# Mutating an antibody Fv against a NIPSNAP domain-containing protein

The target is a bacterial NIPSNAP domain-containing protein, possibly a single domain of it.

Target sequence: MYVSRLLFHTIPGKTGEVEKELKKLRDMVMTAGGNHARVLHTHFASLGAADAVFEQEAPDLQTLEQQIHQLTNSQEFQSWSYRMSSLLTQSPKREVYIINE

Starting heavy and light chains, each numbered sequentially: VH: EVQLQESGPSLVKPSQTLSLTCSVTGDSFKMNLISWIRKFPGNKLEYMGYISFFDDIYYHPSLKSRISITRDTSKNQYYLQLNSVTTEDTATYYCARYFMEYWGQGTSVTVSS VL: DIVLTQSPATLSVTPGDSVSLSCRASQSVGNNLHWYQQKSHESPRLLIKYTSQLFSGIPSRFSGSGSGTDFTLSINSVETEDFGMYFCQQSSSRPYTFGGGTKLEIK

Predicted complex (target, then binder):
């Protein structure tokens, strides 16, 4: 089981708007066959941490890659990317974790 | 204004590795997806692959065994590496941003002994 | 792979003429069809995205239409600056592909 996180640094005062846009991304992921996506608001964290996080789970890397490729291909995702760019201070970063149990 | 510029060698010998750099300057789009495209002699265009802002990477299936696309976000630079080149890889190479709205000037690469 | 067939290969016109360039896909690409112009010694320039969306800064004499497999780029009253190569490109299915191009030249 894998967890992908997109880490967002928002323009001051824009975190609420970013989170609203991340909920739209969650809907796009659900349409592409994902069903374990969450929008997280950073409440407490170390210095330099993201202000918002988009989290997505997948049973394997192939499933995660297929969902991302299908998403990247869509006009809706491209329009979303343009809106998001104006709300951020930097490019998002991505981290992928393996769940060790 | 966003500008893209390709750089790298203009001549590469067969069997060697072609390495190109795309430098992006101006106001940076935070959600960048950078594509590599090549134009063969005879005006045929081939989409080679891309890398996105979240490191989603796509390679053309015919190139997958010998292509690598990477980036350095701190330098806002994007890299193309093509291994084991042949004369058939002679082309003008372009980098372009999402929807290919902004293209670099292109760099001509000849593969020859 | 989706093959894009552009016709005609060459179109000779006088400035002021109105023209249509065709792009036909081997299977449906929905609206994921884009048009580029490339003049001699220049990089490609995006004209139209998603079949009919005119890109910012492109003159309104350019327009796009079609759906599925049949697409048209129209130029109303060609100007001397419009001569060059025109390519269609699909982003519906991987691998993304380009058409073979149409050369628009002065007659």

All structures and binding outcomes here come from computation, and none is measured.

## Trial 1: heavy D56->S and light N31->H

The variant with heavy D56->S and light N31->H is predicted to bind far worse than the starting design. Heavy D56 originally rests against target I68 and hydrogen-bonds to target H69, while light N31 only grazes target Q75. Serine may be too short to keep those contacts, but the variant has no reliable structure to check.

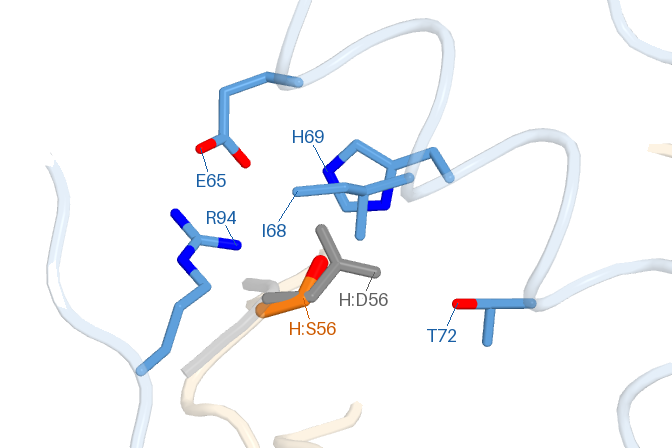
Heavy D56->S near target I68 and H69, with the old side chain gray, the new one orange and target residues blue. Each close-up shows one of several predicted models, with close polar atoms joined by dashes; a bond that most other predictions lack is treated as absent in the text.

## Trial 2: heavy F53->L and F54->P

Heavy F53->L with F54->P sharply lowers predicted affinity. In the starting design, heavy F53 lies against target F77 and P92, and heavy F54 against target L6, I68 and R94. The variant cannot be placed with confidence. Removing both rings plausibly uncovers this largely hydrophobic patch, and proline may distort CDR-H2.

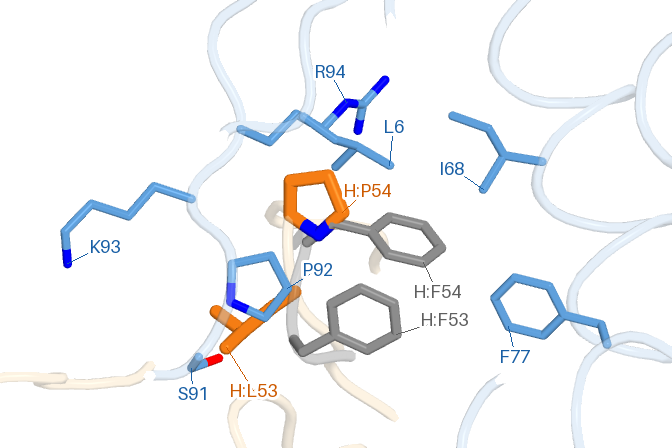
Heavy F53->L and F54->P, laid onto the earlier pose, near target L6, F77 and P92.

## Trial 3: heavy M31->Y and Y98->S

With heavy M31->Y and Y98->S, the binder is expected to bind less readily. The methionine nestles among target W80, S81, M84, S85 and P92. Its replacement meets target S85, Q90 and S91, hydrogen-bonding to the Q90 backbone. The pose shifts, heavy K30 loses two hydrogen bonds, and heavy S98 hardly reaches target Q78. New packing by heavy F53 and F54 apparently does not compensate.

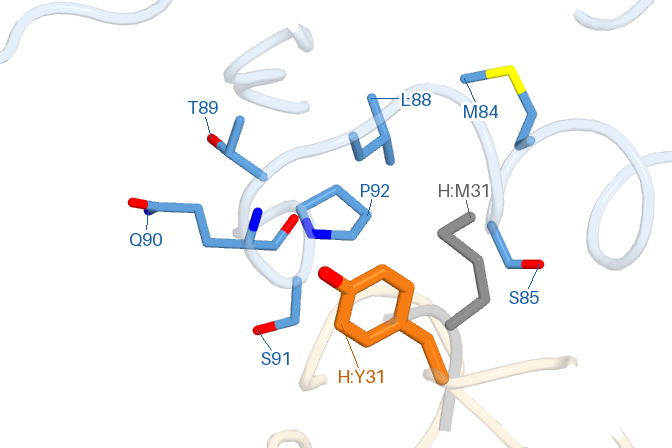
Heavy M31->Y near target S85, Q90 and S91.

## Trial 4: heavy L33->R and Y50->P

Modeling suggests that heavy L33->R with Y50->P greatly loosens binding. Both original residues brush target T72, and the tyrosine also skims target H69. Such faint contacts do not explain the loss, and no dependable pose emerges. The added charge or the proline may disturb the binder's own structure.

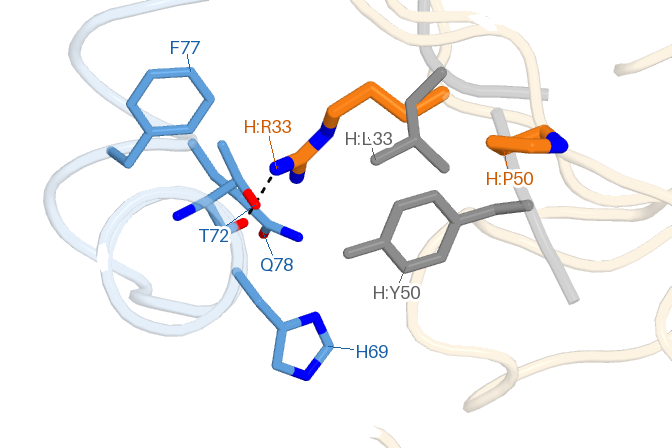
Heavy L33->R and Y50->P near target H69 and T72.

## Trial 5: heavy D56->K and I57->P

For heavy D56->K with I57->P, computed binding is far worse than for the starting design, and the pose is uncertain. Lysine reverses the charge of a residue that hydrogen-bonds to target H69. Heavy I57 scarcely contacts that histidine, but proline could bend the neighboring backbone. Either mutation may be responsible.

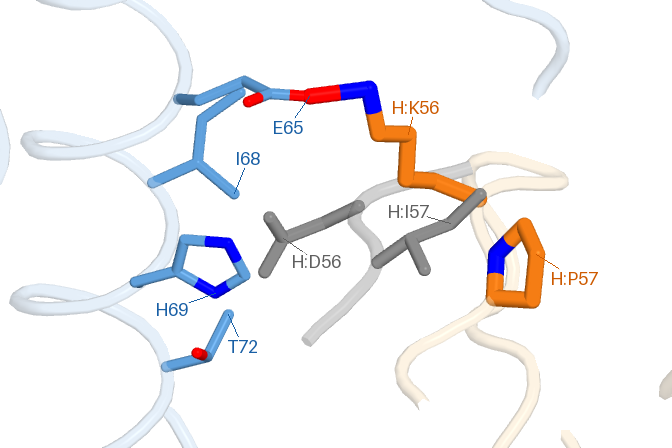
Heavy D56->K and I57->P near target I68 and H69.

## Trial 6: heavy M31->V and D55->N

Together, heavy M31->V and D55->N lower predicted affinity. Valine keeps target S81, M84 and S85, adding a backbone hydrogen bond to the last, but seems too short for target W80 and P92. Heavy position 55 loses a marginal contact with target R94. Heavy D56 gains a salt bridge to that arginine, while heavy F54 slips off both it and target I68.

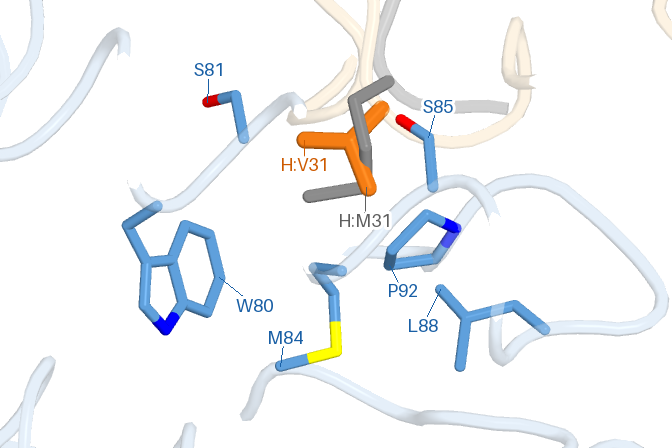
Heavy M31->V near target W80, M84 and P92.

## Trial 7: heavy F54->Y and light Y50->V

Carrying heavy F54->Y and light Y50->V, the binder is predicted to bind much less readily. Light Y50 lies against target Q75 and hydrogen-bonds to target Q78, a bond valine's side chain cannot make. The added hydroxyl at heavy 54 may also suit target L6 and I68 poorly. Without a trustworthy pose, both explanations are tentative.

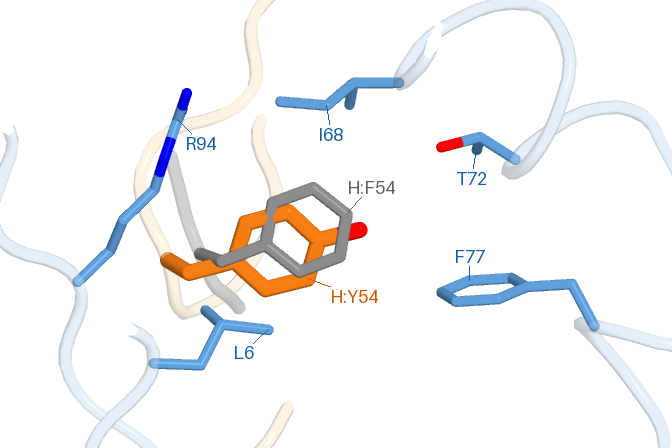
Heavy F54->Y, laid onto the earlier pose, near target L6, I68 and R94.

## Trial 8: heavy K30->L and D56->Y

The modeled complex suggests that heavy K30->L with D56->Y leaves binding about the same. Leucine keeps the backbone hydrogen bonds to target S85 and S91 and contacts target L88, T89 and Q90, but loses lysine's bond to the L88 backbone. Tyrosine trades the bond to target H69 for packing against target E65. Gains and losses may cancel, and the starting design remains the best design so far.

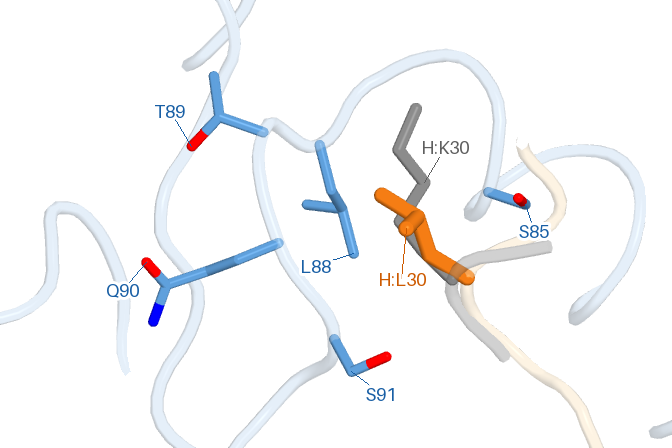
Heavy K30->L near target L88, T89 and Q90.

## Trial 9: heavy F29->M and F53->Y

Predicted binding for heavy F29->M with F53->Y is far worse, with no reliable pose. Heavy F29 originally leans on target Y82 and S85, and heavy F53 on target F77 and P92. A hydroxyl may be hard to accommodate against the latter, nonpolar pair, although the two mutations cannot be separated.

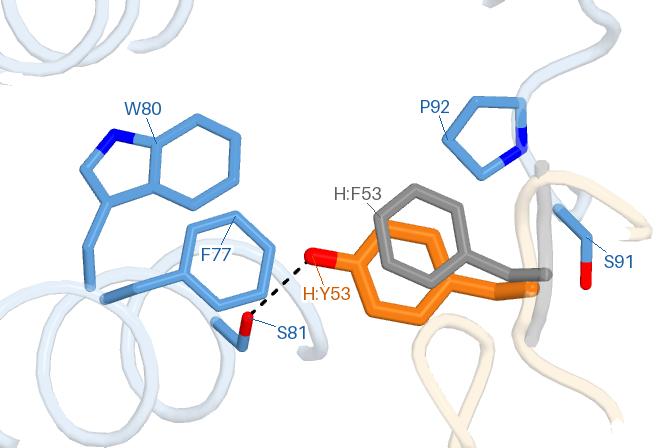
Heavy F53->Y near target F77, W80 and P92.

## Trial 10: heavy K30->I and light T51->A

Heavy K30->I with light T51->A raises predicted affinity. Isoleucine retains packing against target S85, L88 and Q90, but of lysine's hydrogen bonds keeps only the backbone one to S85. Heavy F53 gains a backbone bond to target S91, while heavy M31 leaves target W80. Light position 51 has no steady target contact before or after, so any contribution from it is probably indirect. Both mutations are carried forward.

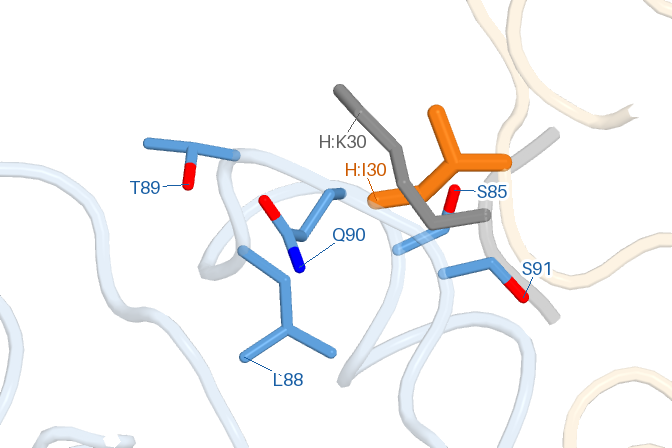
Heavy K30->I near target S85, L88 and Q90.

## Trial 11: heavy F29->I and light S91->T

With heavy F29->I and light S91->T, the binder is expected to bind more readily than the best design so far. Threonine keeps serine's backbone hydrogen bond to target N73 and adds one from its side chain. Heavy position 29 gives up target Y82 and S85, yet heavy I30 gains target S91 and heavy M31 gains target W80 and L88. CDR-H1 may settle more snugly without the ring. Both mutations are kept.

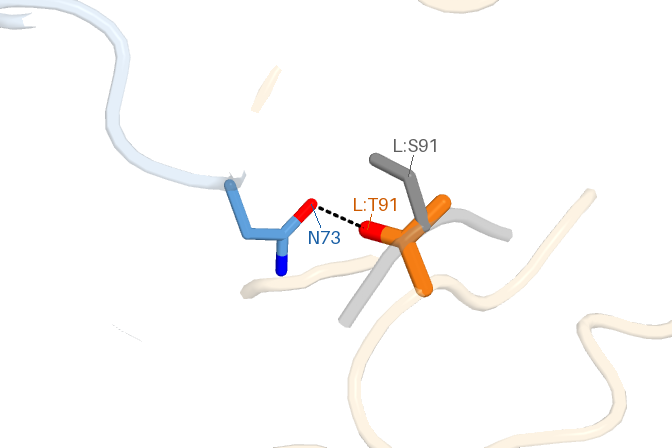
Light S91->T beside target N73.

## Trial 12: heavy F53->P and F99->P

The modeled complex suggests that heavy F53->P with F99->P tightens binding. Heavy position 53 largely withdraws from target F77, S81 and P92, and heavy F54 takes over F77 and P92 while leaving target I68. Heavy D56 gains a salt bridge to target R94. Heavy P99 sits against target Q78, which the phenylalanine only grazed. The prolines may shape their loops favorably, and both join the best design so far.

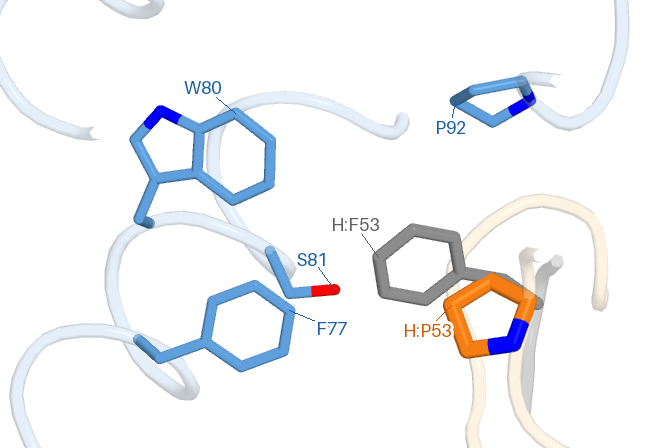
Heavy F53->P near target F77, S81 and P92.

## Trial 13: heavy M31->T and P99->Y

Against the best design so far, heavy M31->T with P99->Y is predicted to bind far worse. Threonine adds a hydrogen bond to the target S81 backbone but loses methionine's packing against target W80, S81, L88 and P92. Tyrosine keeps proline's contact with target Q78. Lost hydrophobic packing is a likely cause, though a looser CDR-H3 could contribute.

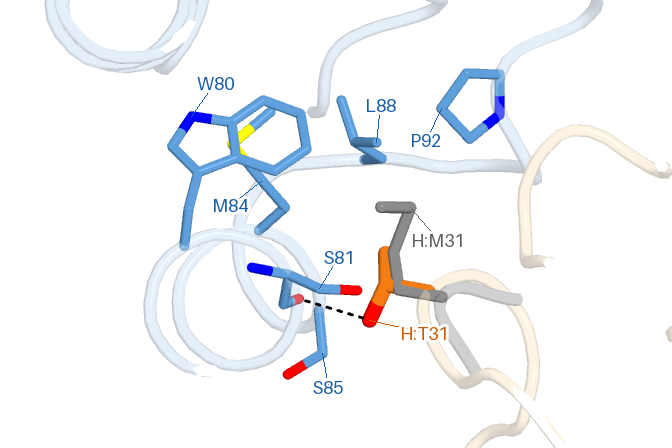
Heavy M31->T near target W80, S81 and M84.

## Trial 14: heavy M31->D and F54->D

Heavy M31->D with F54->D drastically lowers computed affinity, and no convincing pose is found. The methionine fills the hollow around target W80, M84 and L88, while the phenylalanine covers target L6, F77 and P92. Aspartates would probably pay heavily for shedding water against these nonpolar surfaces.

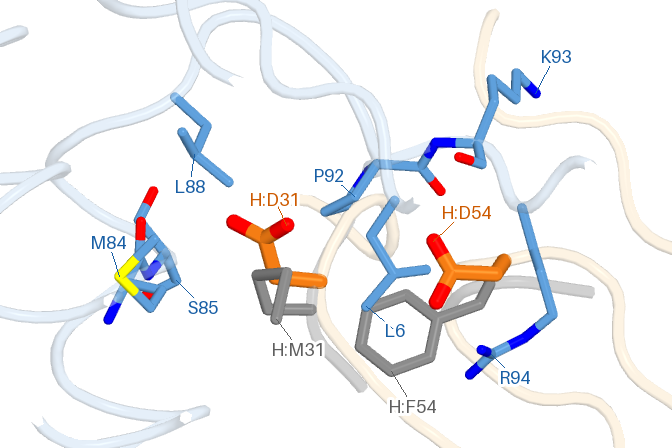
Heavy M31->D and F54->D, laid onto the earlier pose, near target L6, M84 and P92.

## Trial 15: heavy Y98->V and light Y96->R

Given heavy Y98->V and light Y96->R, the binder is predicted to bind much as before. Valine keeps contact with target Q78 but drops the hydrogen bond to target N73. Light position 96 leaves target H69 and bonds to N73 instead, while light R94 bonds to H69. This exchange of partners may explain the tie. Neither mutation is kept.

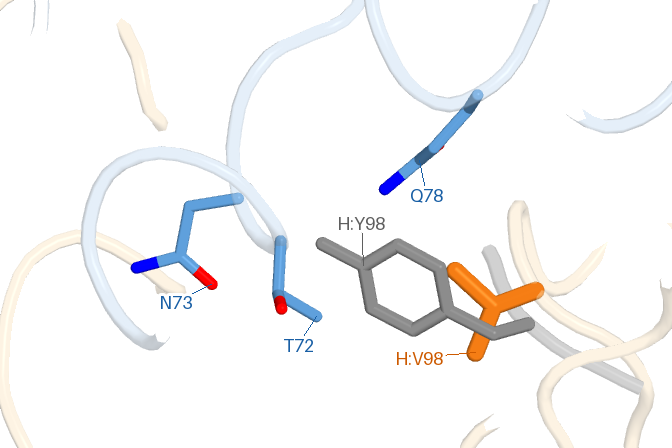
Heavy Y98->V near target N73 and Q78.

## Trial 16: heavy Y98->L and light Y96->M

Modeling suggests that heavy Y98->L with light Y96->M hardly changes binding. The tyrosines' hydrogen bonds to target N73 and H69 disappear. Leucine only skims target Q78, while methionine still lies against H69. New bonds from light Y50 to the target Q75 backbone and from light R94 to target H69 may compensate. The pair is set aside.

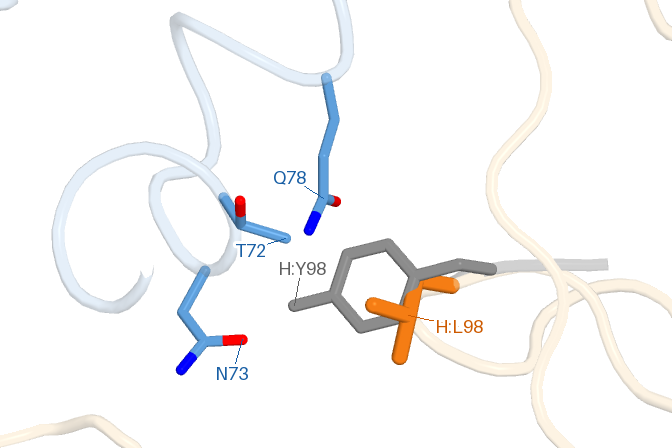
Heavy Y98->L near target N73 and Q78.

## Trial 17: heavy L33->M and Y98->F

Computed binding for heavy L33->M with Y98->F is roughly equivalent to that of the best design so far, which stays unchanged. Methionine firms up a faint contact with target T72. Phenylalanine keeps target Q78 but lacks the hydroxyl that bonds to target N73, again suggesting that this bond is dispensable.

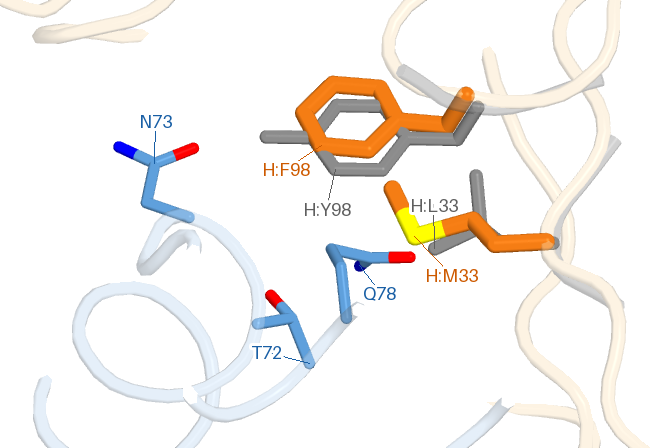
Heavy L33->M and Y98->F near target T72, N73 and Q78.

## Trial 18: heavy M31->Y and light K49->L

Heavy M31->Y with light K49->L steeply lowers predicted affinity and leaves the pose unresolved. Light K49, a framework residue, only brushes target Q75, though it may support nearby loops. As in trial 3, tyrosine may be too bulky for methionine's place among target W80, M84 and P92.

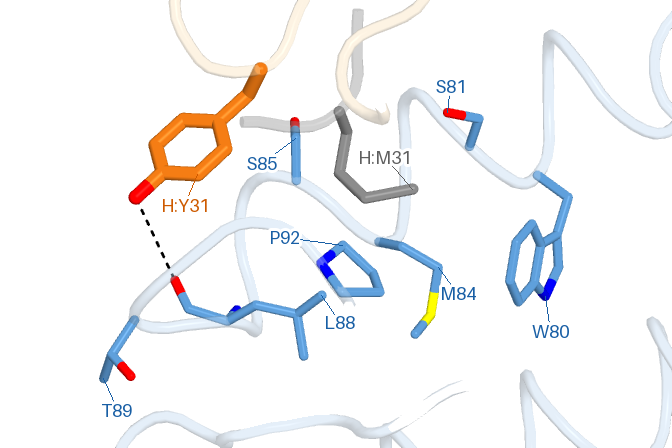
Heavy M31->Y near target W80, M84 and L88.

## The best design and what the target wants

The best design comes from trial 12 and is predicted to bind far better than the start. It carries heavy F29->I, K30->I, F53->P and F99->P, plus light T51->A and S91->T.

Final sequences: VH: EVQLQESGPSLVKPSQTLSLTCSVTGDSIIMNLISWIRKFPGNKLEYMGYISPFDDIYYHPSLKSRISITRDTSKNQYYLQLNSVTTEDTATYYCARYPMEYWGQGTSVTVSS VL: DIVLTQSPATLSVTPGDSVSLSCRASQSVGNNLHWYQQKSHESPRLLIKYASQLFSGIPSRFSGSGSGTDFTLSINSVETEDFGMYFCQQTSSRPYTFGGGTKLEIK

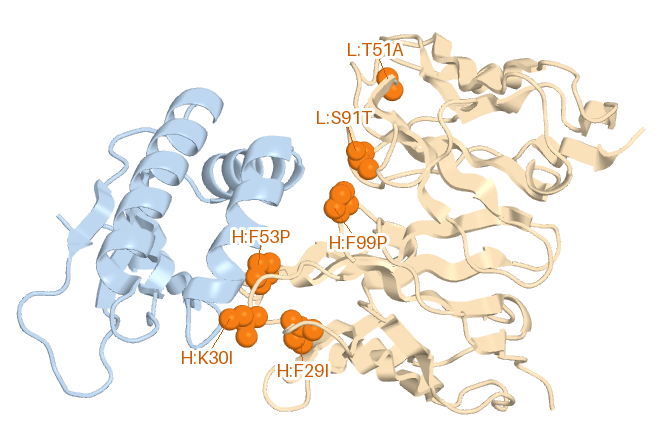
The final complex, with the target pale blue, the binder pale orange and changed side chains as orange spheres.

The predictions favor two hydrophobic anchors: a flexible methionine at heavy 31 among target W80, M84 and L88, and a phenylalanine at heavy 54 over target L6, F77 and P92. An aliphatic residue at heavy 30 and prolines at heavy 53 and 99 fit around them.

Polar contacts complete the modeled interface. Heavy D55 and D56 form salt bridges with target K93 and R94, and light R94 with target E65. Light Y50 hydrogen-bonds to target Q78, and the light T91 backbone to target N73. Heavy 98 and light 96 tolerate several replacements without gain.

The predictions disfavor short, charged or aromatic residues at heavy 31, replacing the phenylalanine at heavy 54, and prolines at heavy 50 or 57. Because mutations come in pairs throughout, each preference for a single position remains an inference.